# Refining a nanobody against a bacterial PfkB family carbohydrate kinase

The target, a bacterial PfkB family carbohydrate kinase or possibly one domain of it: MKVLNVGSLNIDHTYQLERIVAPGETITSKQMSVYAGGKGLNQSIAIARAGIEVYHAGKIGIDGQFLIELCNDSGVNSTFIETGVIPTGNAIIQVTSQGQNSIILYPGANRSLDKAWMTKF

The starting nanobody: DVQLQASGGGSVQAGGSLRLSCVASQNLTLFAYVGWYRQVPGSQRERVALINGETEIYAGSVEGRFTISRDNAKNSIYLQMNNLKPEDSAVYYCRASLYNSYWGQGTQVTVSS

This is the structural model for those sequences.
Amino acid sequence: MKVLNVGSLNIDHTYQLERIVAPGETITSKQMSVYAGGKGLNQSIAIARAGIEVYHAGKIGIDGQFLIELCNDSGVNSTFIETGVIPTGNAIIQVTSQGQNSIILYPGANRSLDKAWMTKF
Amino acid sequence: DVQLQASGGGSVQAGGSLRLSCVASQNLTLFAYVGWYRQVPGSQRERVALINGETEIYAGSVEGRFTISRDNAKNSIYLQMNNLKPEDSAVYYCRASLYNSYWGQGTQVTVSS
């Protein structure tokens, strides 16, 4: 009937490169792409696409307001997404034409999804 | 700033097809998601389709009939509209979204029975 999905929300920056940058090196990317991400958010969107009523519970920063808009436009109820002062979780992803990748992750607001916060639900 | 130019609207009979195009003044890969919305006078603007990464999401009323796509090389978003119905008549707006939402000026689609 209803699902409450608790999980991460991310802003992912993906850089298309010839190779993964080495220590001390500066290289220029071919392209940079921004994605709405996060394992939790992706699961909530998948549940909504399956036709199930879903609420997403999670945390974002002021920089993540578009994630709330995306939830609403995807059929995910965003009532339990809290906005705070900690930046939204984000990743820097390097991807090469040969399929290699490297990920730098800043958990951000997602780190605040702890046991005390969870008792609200 | 970002500008979106929508085109491709027009009048067609029920069962017909139209293809909407939207050209952005900036690289579309800089936006987390893009989409098409529509509005009938007196109603709220509603989501028709959006692309978030590789995921396409459609309004139930258009699923199977409409296809959203984008071409990053041309900075363009498309909506292929097949088997059009009178209830599809609306002004269609493209959108590109990250920290701010940017909207096209709209293109009118009119479907006669």

The site combines target strands bearing Ile11, His13 and Gln31 to Ala36 with helices presenting Ile45, Arg49, Phe66, Glu69, Leu70 and Asp73. Initially, the binder's CDR1 reaches both parts, CDR2 and the framework meet the helices, and CDR3 lies around target Phe66 and its acidic neighbors. Numbering is sequential along each chain and follows no antibody scheme.

Every structure and binding outcome here is computed, not measured. Each design is compared with the baseline, the best design so far.

## 1. F31L+Y33E+S101A

The binder with F31L+Y33E+S101A is predicted to bind far less avidly than the starting baseline. In CDR1, Phe31 originally grazes target Val34 and Tyr33 rests on target Leu70, while CDR3's Ser101 hydrogen-bonds to target Glu69. The variant has no reliable pose. Placing glutamate near an acidic helix may be costly, but the substitutions cannot be judged separately.

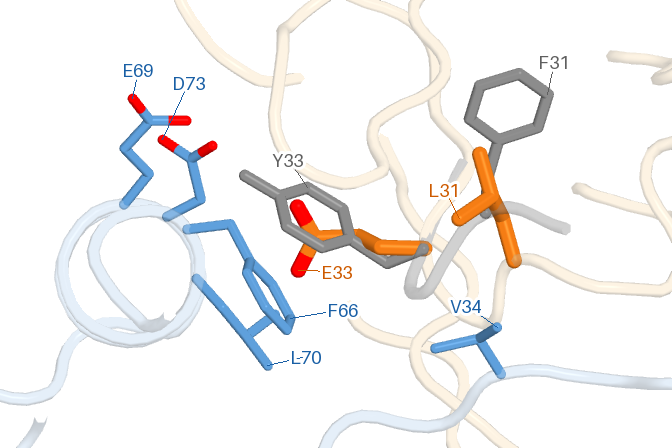
Y33E and F31L overlaid on the earlier pose, with old side chains gray, new ones orange, and target Val34, Phe66, Glu69, Leu70 and Asp73 blue. Here and below, any dashes link polar atoms that lie close in one sampled model; the text counts only contacts that most of the models share.

## 2. A32Y

A32Y modifies CDR1, and predicted affinity falls sharply. The baseline's Ala32 sits against target Phe66, whereas the tyrosine variant cannot be placed with confidence. A large ring tipped with a hydroxyl may be hard to accommodate on this largely nonpolar patch.

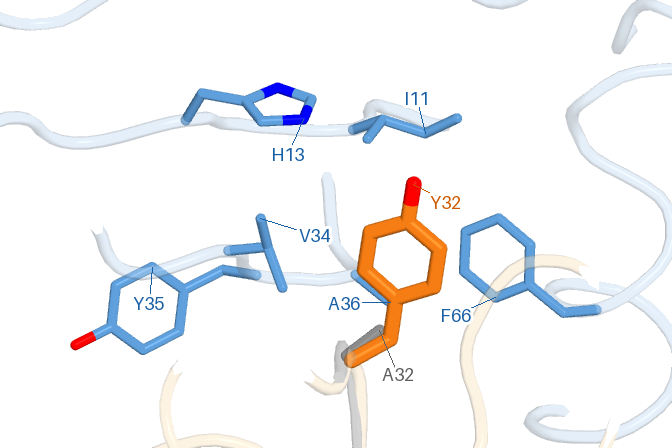
A32Y among target Ile11, His13, Val34, Tyr35, Ala36 and Phe66.

## 3. A32F+N52F+L98T

The binder is altered by A32F+N52F+L98T, and its modelled grip tightens. In CDR1, Phe32 keeps alanine's contact with target Phe66 and adds Ile11, Val34, Tyr35 and Ala36. In CDR2, Phe52 keeps asparagine's contact with target Leu70 and adds Ala36 and Ile45. In CDR3, Thr98 only brushes target Phe66, where leucine lay against both Phe66 and Val34.

Broader hydrophobic coverage plausibly outweighs the losses, which include binder Ser101's hydrogen bond, although this comparison credits no single substitution. All three enter the baseline.

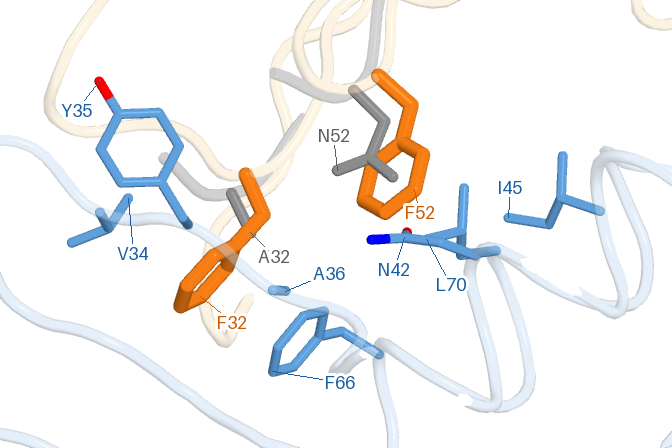
A32F and N52F with target Val34, Tyr35, Ala36, Asn42, Ile45, Phe66 and Leu70.

## 4. Y99L

With Y99L, the binder is expected to bind much less avidly than the new baseline. Tyr99 in CDR3 leans on target Asp63 and Phe66, and leucine yields no dependable pose. Hydrophobicity alone seems unable to replace tyrosine's reach, flat ring and hydroxyl.

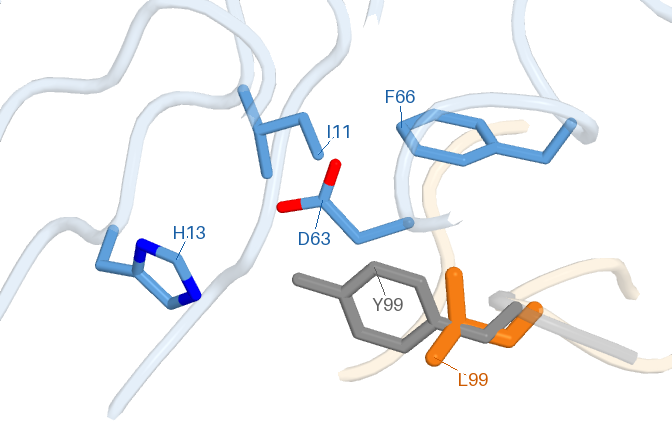
Y99L beside target Ile11, His13, Asp63 and Phe66.

## 5. T98G

T98G removes a CDR3 side chain, and computed affinity rises. Glycine, like threonine, only skims target Phe66, so the contact changes lie elsewhere. Binder Tyr33 gains a hydrogen bond to target Asp73, and binder Tyr99 leaves target Phe66 to touch and hydrogen-bond with His13. Binder Thr29 gives up a hydrogen bond to target Gln31.

Glycine's small size or backbone freedom may let its neighbors settle better. Gly98 is carried forward.

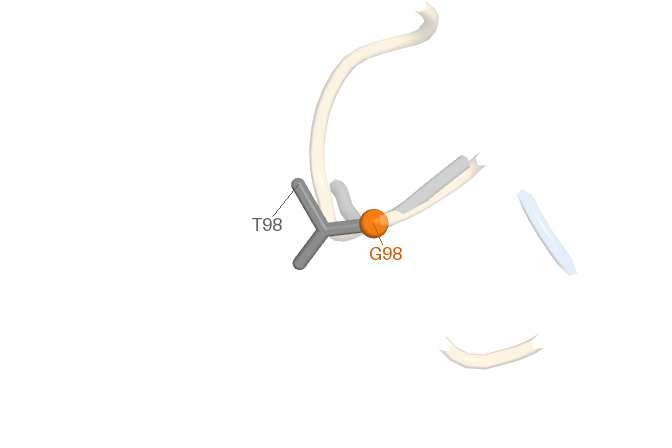
T98G, with no target residue near enough to draw.

## 6. L30T

L30T alters CDR1 and greatly loosens the predicted grip. Leu30 lies against target Met32, but the shorter, more polar threonine hardly reaches Met32 or Val34. Binder Phe32 also loses target Ala36, and binder Tyr99 loses its packing against target Ile11 and His13. This suggests that leucine steadies the interface beyond its own contact.

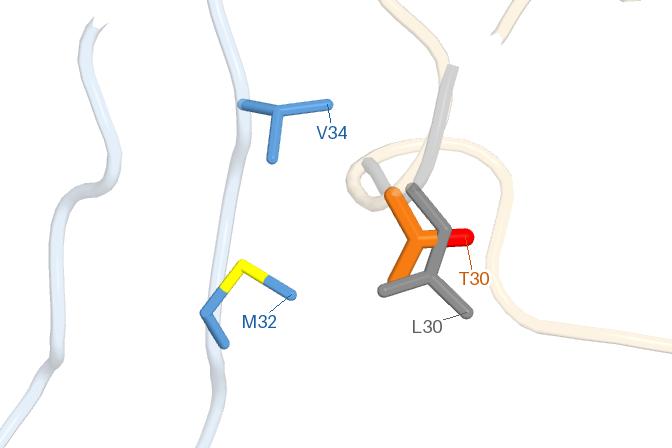
L30T next to target Met32 and Val34.

## 7. F32L+L50F+I57E

The binder with F32L+L50F+I57E is predicted to bind far less avidly than the baseline. Beforehand, Phe32 spans the target's strands and Phe66, while CDR2's Leu50 and Ile57 touch target Asp73 and Ser74, respectively. No trustworthy pose emerges afterward. Crowding at position 50 or another negative charge near target Asp73 could contribute, but the cause is unresolved.

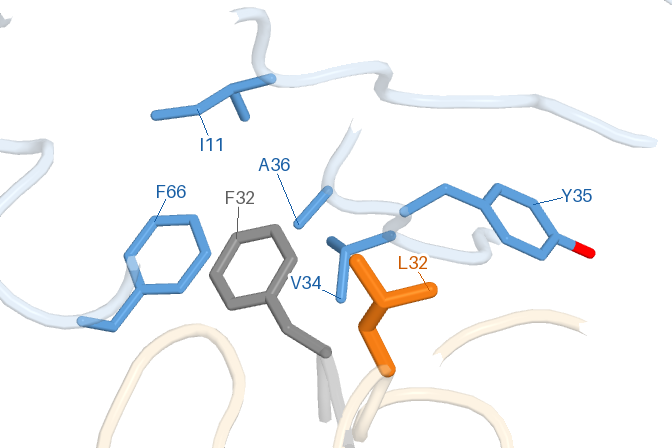
F32L overlaid on the earlier pose, with target Ile11, Val34, Tyr35, Ala36 and Phe66.

## 8. Y33F

Y33F removes a hydroxyl from CDR1, and modelled affinity drops steeply. Tyr33 rests on target Leu70 and hydrogen-bonds to Asp73. Phenylalanine keeps the ring, yet the binder's placement becomes uncertain. The hydroxyl's bond to the carboxylate therefore appears important.

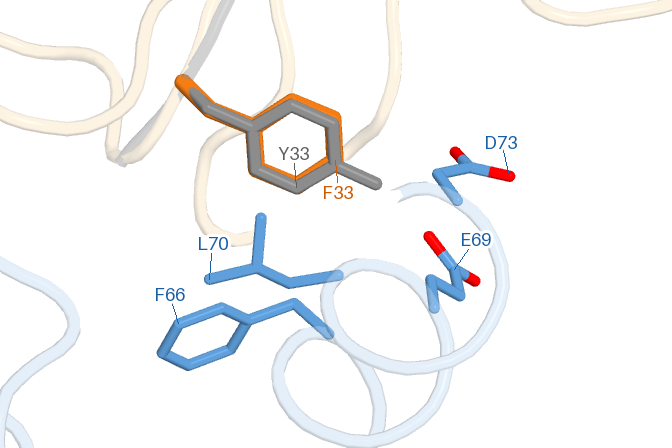
Y33F facing target Phe66, Glu69, Leu70 and Asp73.

## 9. T29V

The binder is altered by T29V, and its computed grip becomes much weaker. Thr29 in CDR1 touches target Ser33, hydrogen-bonds to the Met32 backbone and pairs backbone to backbone with Val34. Valine has nearly the same shape but no hydroxyl, and gives no convincing pose. Threonine's hydroxyl probably helps fasten the loop along the strand.

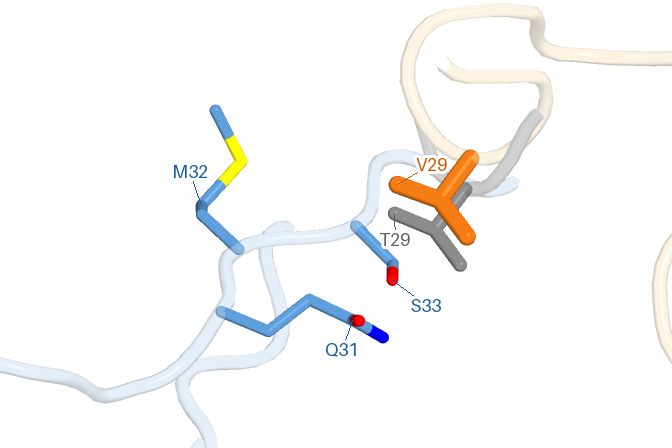
T29V alongside target Gln31, Met32 and Ser33.

## 10. Y99L

With Y99L, now in the Gly98 background, the binder is expected to bind far less avidly than the baseline. Here Tyr99 contacts target Ile11, His13 and Asp63 and hydrogen-bonds to His13. Leucine cannot form that bond, and again the pose is unresolved. Since design 4 suffers without that bond to lose, the ring likely matters too.

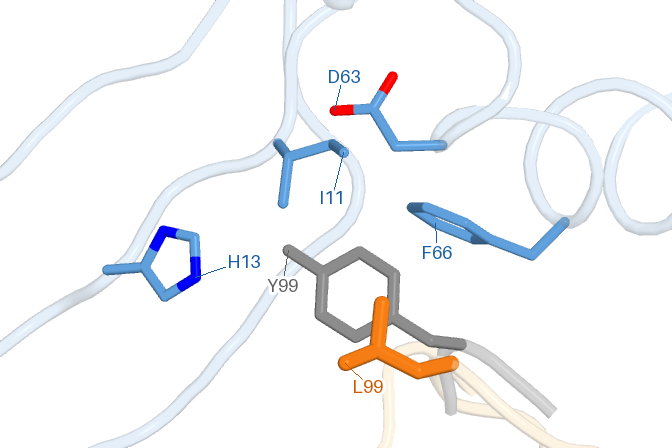
Y99L near target Ile11, His13, Asp63 and Phe66.

## 11. F32V

F32V shrinks a CDR1 side chain, and predicted affinity holds roughly steady. Valine retains target Val34, Ala36 and Phe66 but gives up Ile11 and Tyr35. Among other shifts, binder Ser97 gains a hydrogen bond to target Glu69, and binder Tyr99 trades target Asp63 for Phe66. Gains and losses seem to balance, and the baseline keeps Phe32.

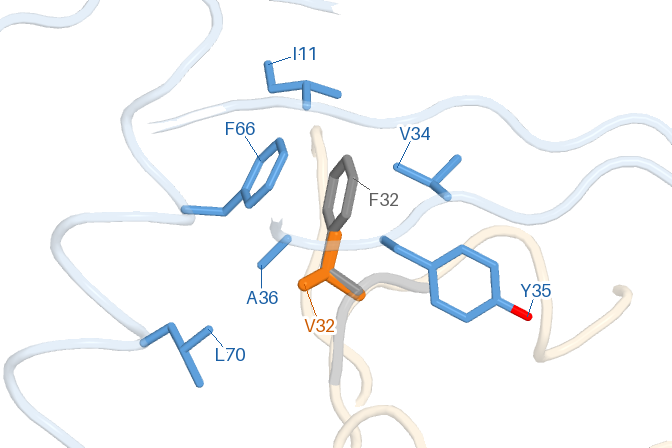
F32V amid target Ile11, Val34, Tyr35, Ala36, Phe66 and Leu70.

## 12. F32A

F32A restores the original CDR1 residue, and the modelled grip tightens. Of phenylalanine's target partners, alanine keeps only Phe66, and binder Phe52 loses target Ala36. However, binder Tyr99 gains target Val34 and Phe66, and binder Ser97 hydrogen-bonds to target Glu69.

A small residue apparently leaves room for CDR3 to fit better, so a side chain's own contacts can be a poor guide to its value. Ala32 joins the baseline.

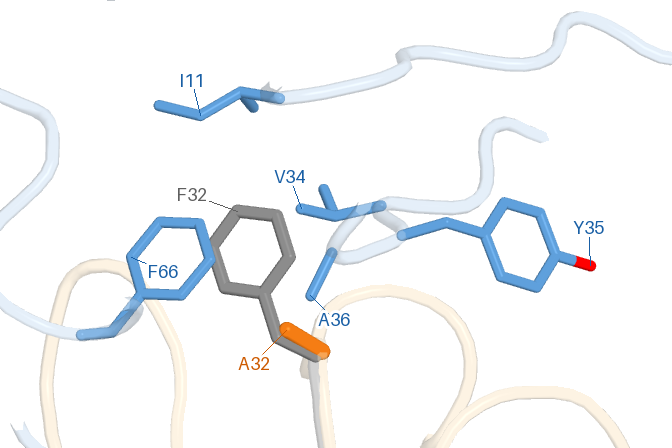
F32A with target Ile11, Val34, Tyr35, Ala36 and Phe66.

## 13. Y33P

The binder with Y33P is predicted to bind much less avidly than this baseline. Tyr33 now lies against target Glu69 and Leu70 while bonding to Asp73, and the proline variant finds no reliable placement. Proline removes both ring and hydroxyl, and may also distort the CDR1 backbone.

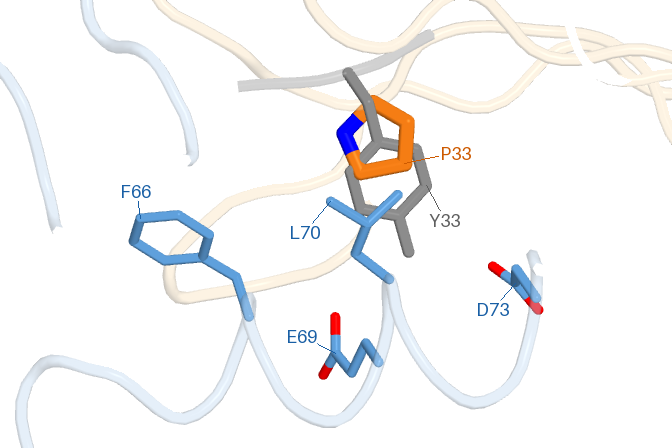
Y33P overlaid on the earlier pose, with target Phe66, Glu69, Leu70 and Asp73.

## 14. T55D

T55D adds a charge to CDR2, and computed affinity stays about level. Threonine's packing against target Arg49 gives way to a salt bridge. The cost of stripping water from the charges may offset their attraction. The baseline retains Thr55.

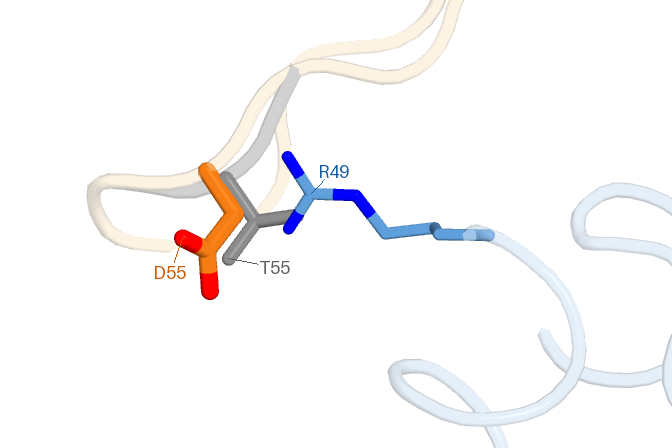
T55D beside target Arg49.

## 15. R95Y

R95Y alters CDR3, and the predicted grip loosens greatly. Arg95 forms salt bridges with target Glu69 and Asp73, whereas the tyrosine variant cannot be positioned reliably. A neutral ring presumably cannot replace a positive charge shared between neighboring acids.

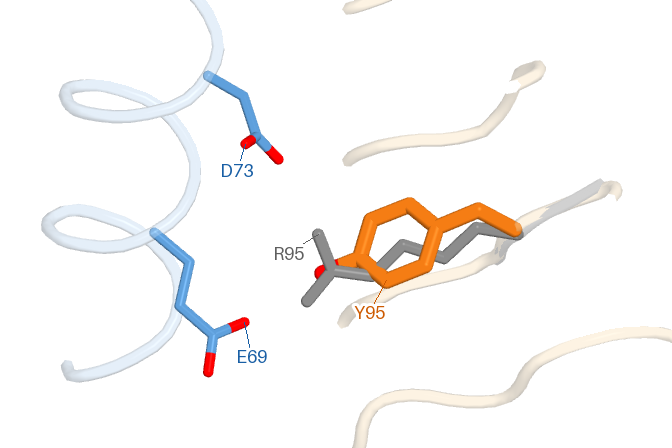
R95Y overlaid on the earlier pose, with target Glu69 and Asp73.

## 16. G53D

With G53D, the binder is expected to bind about as avidly as the baseline. Gly53 in CDR2 scarcely meets target Tyr35, while aspartate rests against it. The added contact brings no evident benefit, and the substitution is not kept.

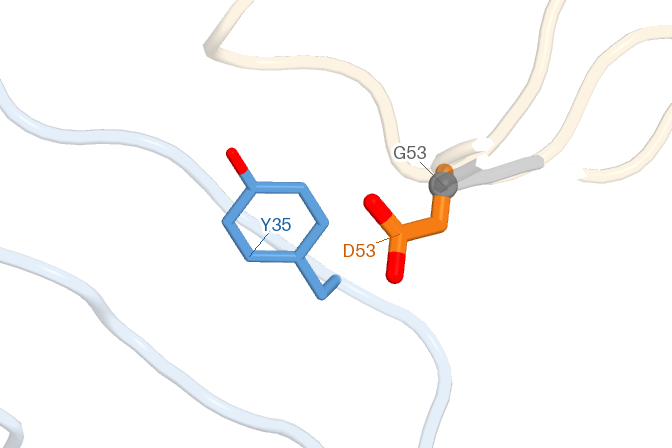
G53D beside target Tyr35.

## What the target wants from a binder

The best sequence overall is design 12: DVQLQASGGGSVQAGGSLRLSCVASQNLTLFAYVGWYRQVPGSQRERVALIFGETEIYAGSVEGRFTISRDNAKNSIYLQMNNLKPEDSAVYYCRASGYNSYWGQGTQVTVSS

It differs from the start only by N52F+L98G, yet is predicted to bind far better, with a confidently modelled interface.

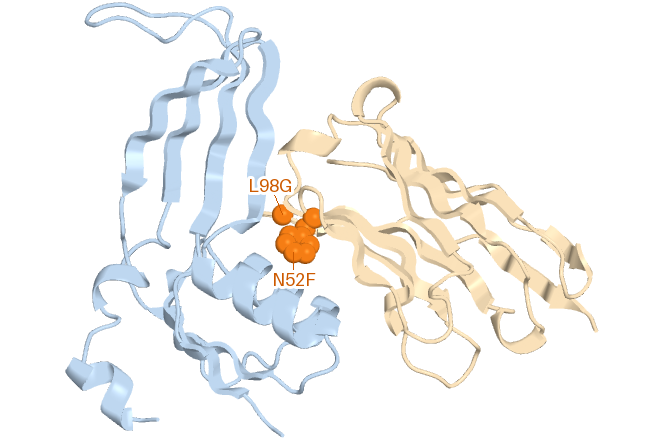
The final complex, with the target pale blue, the binder pale orange and the N52F+L98G changes as orange spheres.

Along the target's strand, the predictions favor a hydroxyl-bearing Thr29 and a hydrophobic Leu30 in the binder. Facing the acidic helix, they favor binder Tyr33 with its hydroxyl and a positively charged Arg95. Framework Tyr37 and Arg47 also hydrogen-bond to target Asp73, though neither is varied.

They also favor an aromatic Tyr99 in the binder, reaching target Ile11, His13, Val34 and Phe66, with the small binder residues Ala32 and Gly98 apparently giving it room. Binder Phe52 covers target Ile45 and Leu70 and plausibly helps, but is never tested alone. Aspartate at binder position 53 or 55 offers no clear predicted gain.

The predictions argue against removing the hydroxyls at binder positions 29 and 33, swapping Leu30 for threonine, losing the charge at 95, replacing Tyr99 with leucine or adding bulk at 32.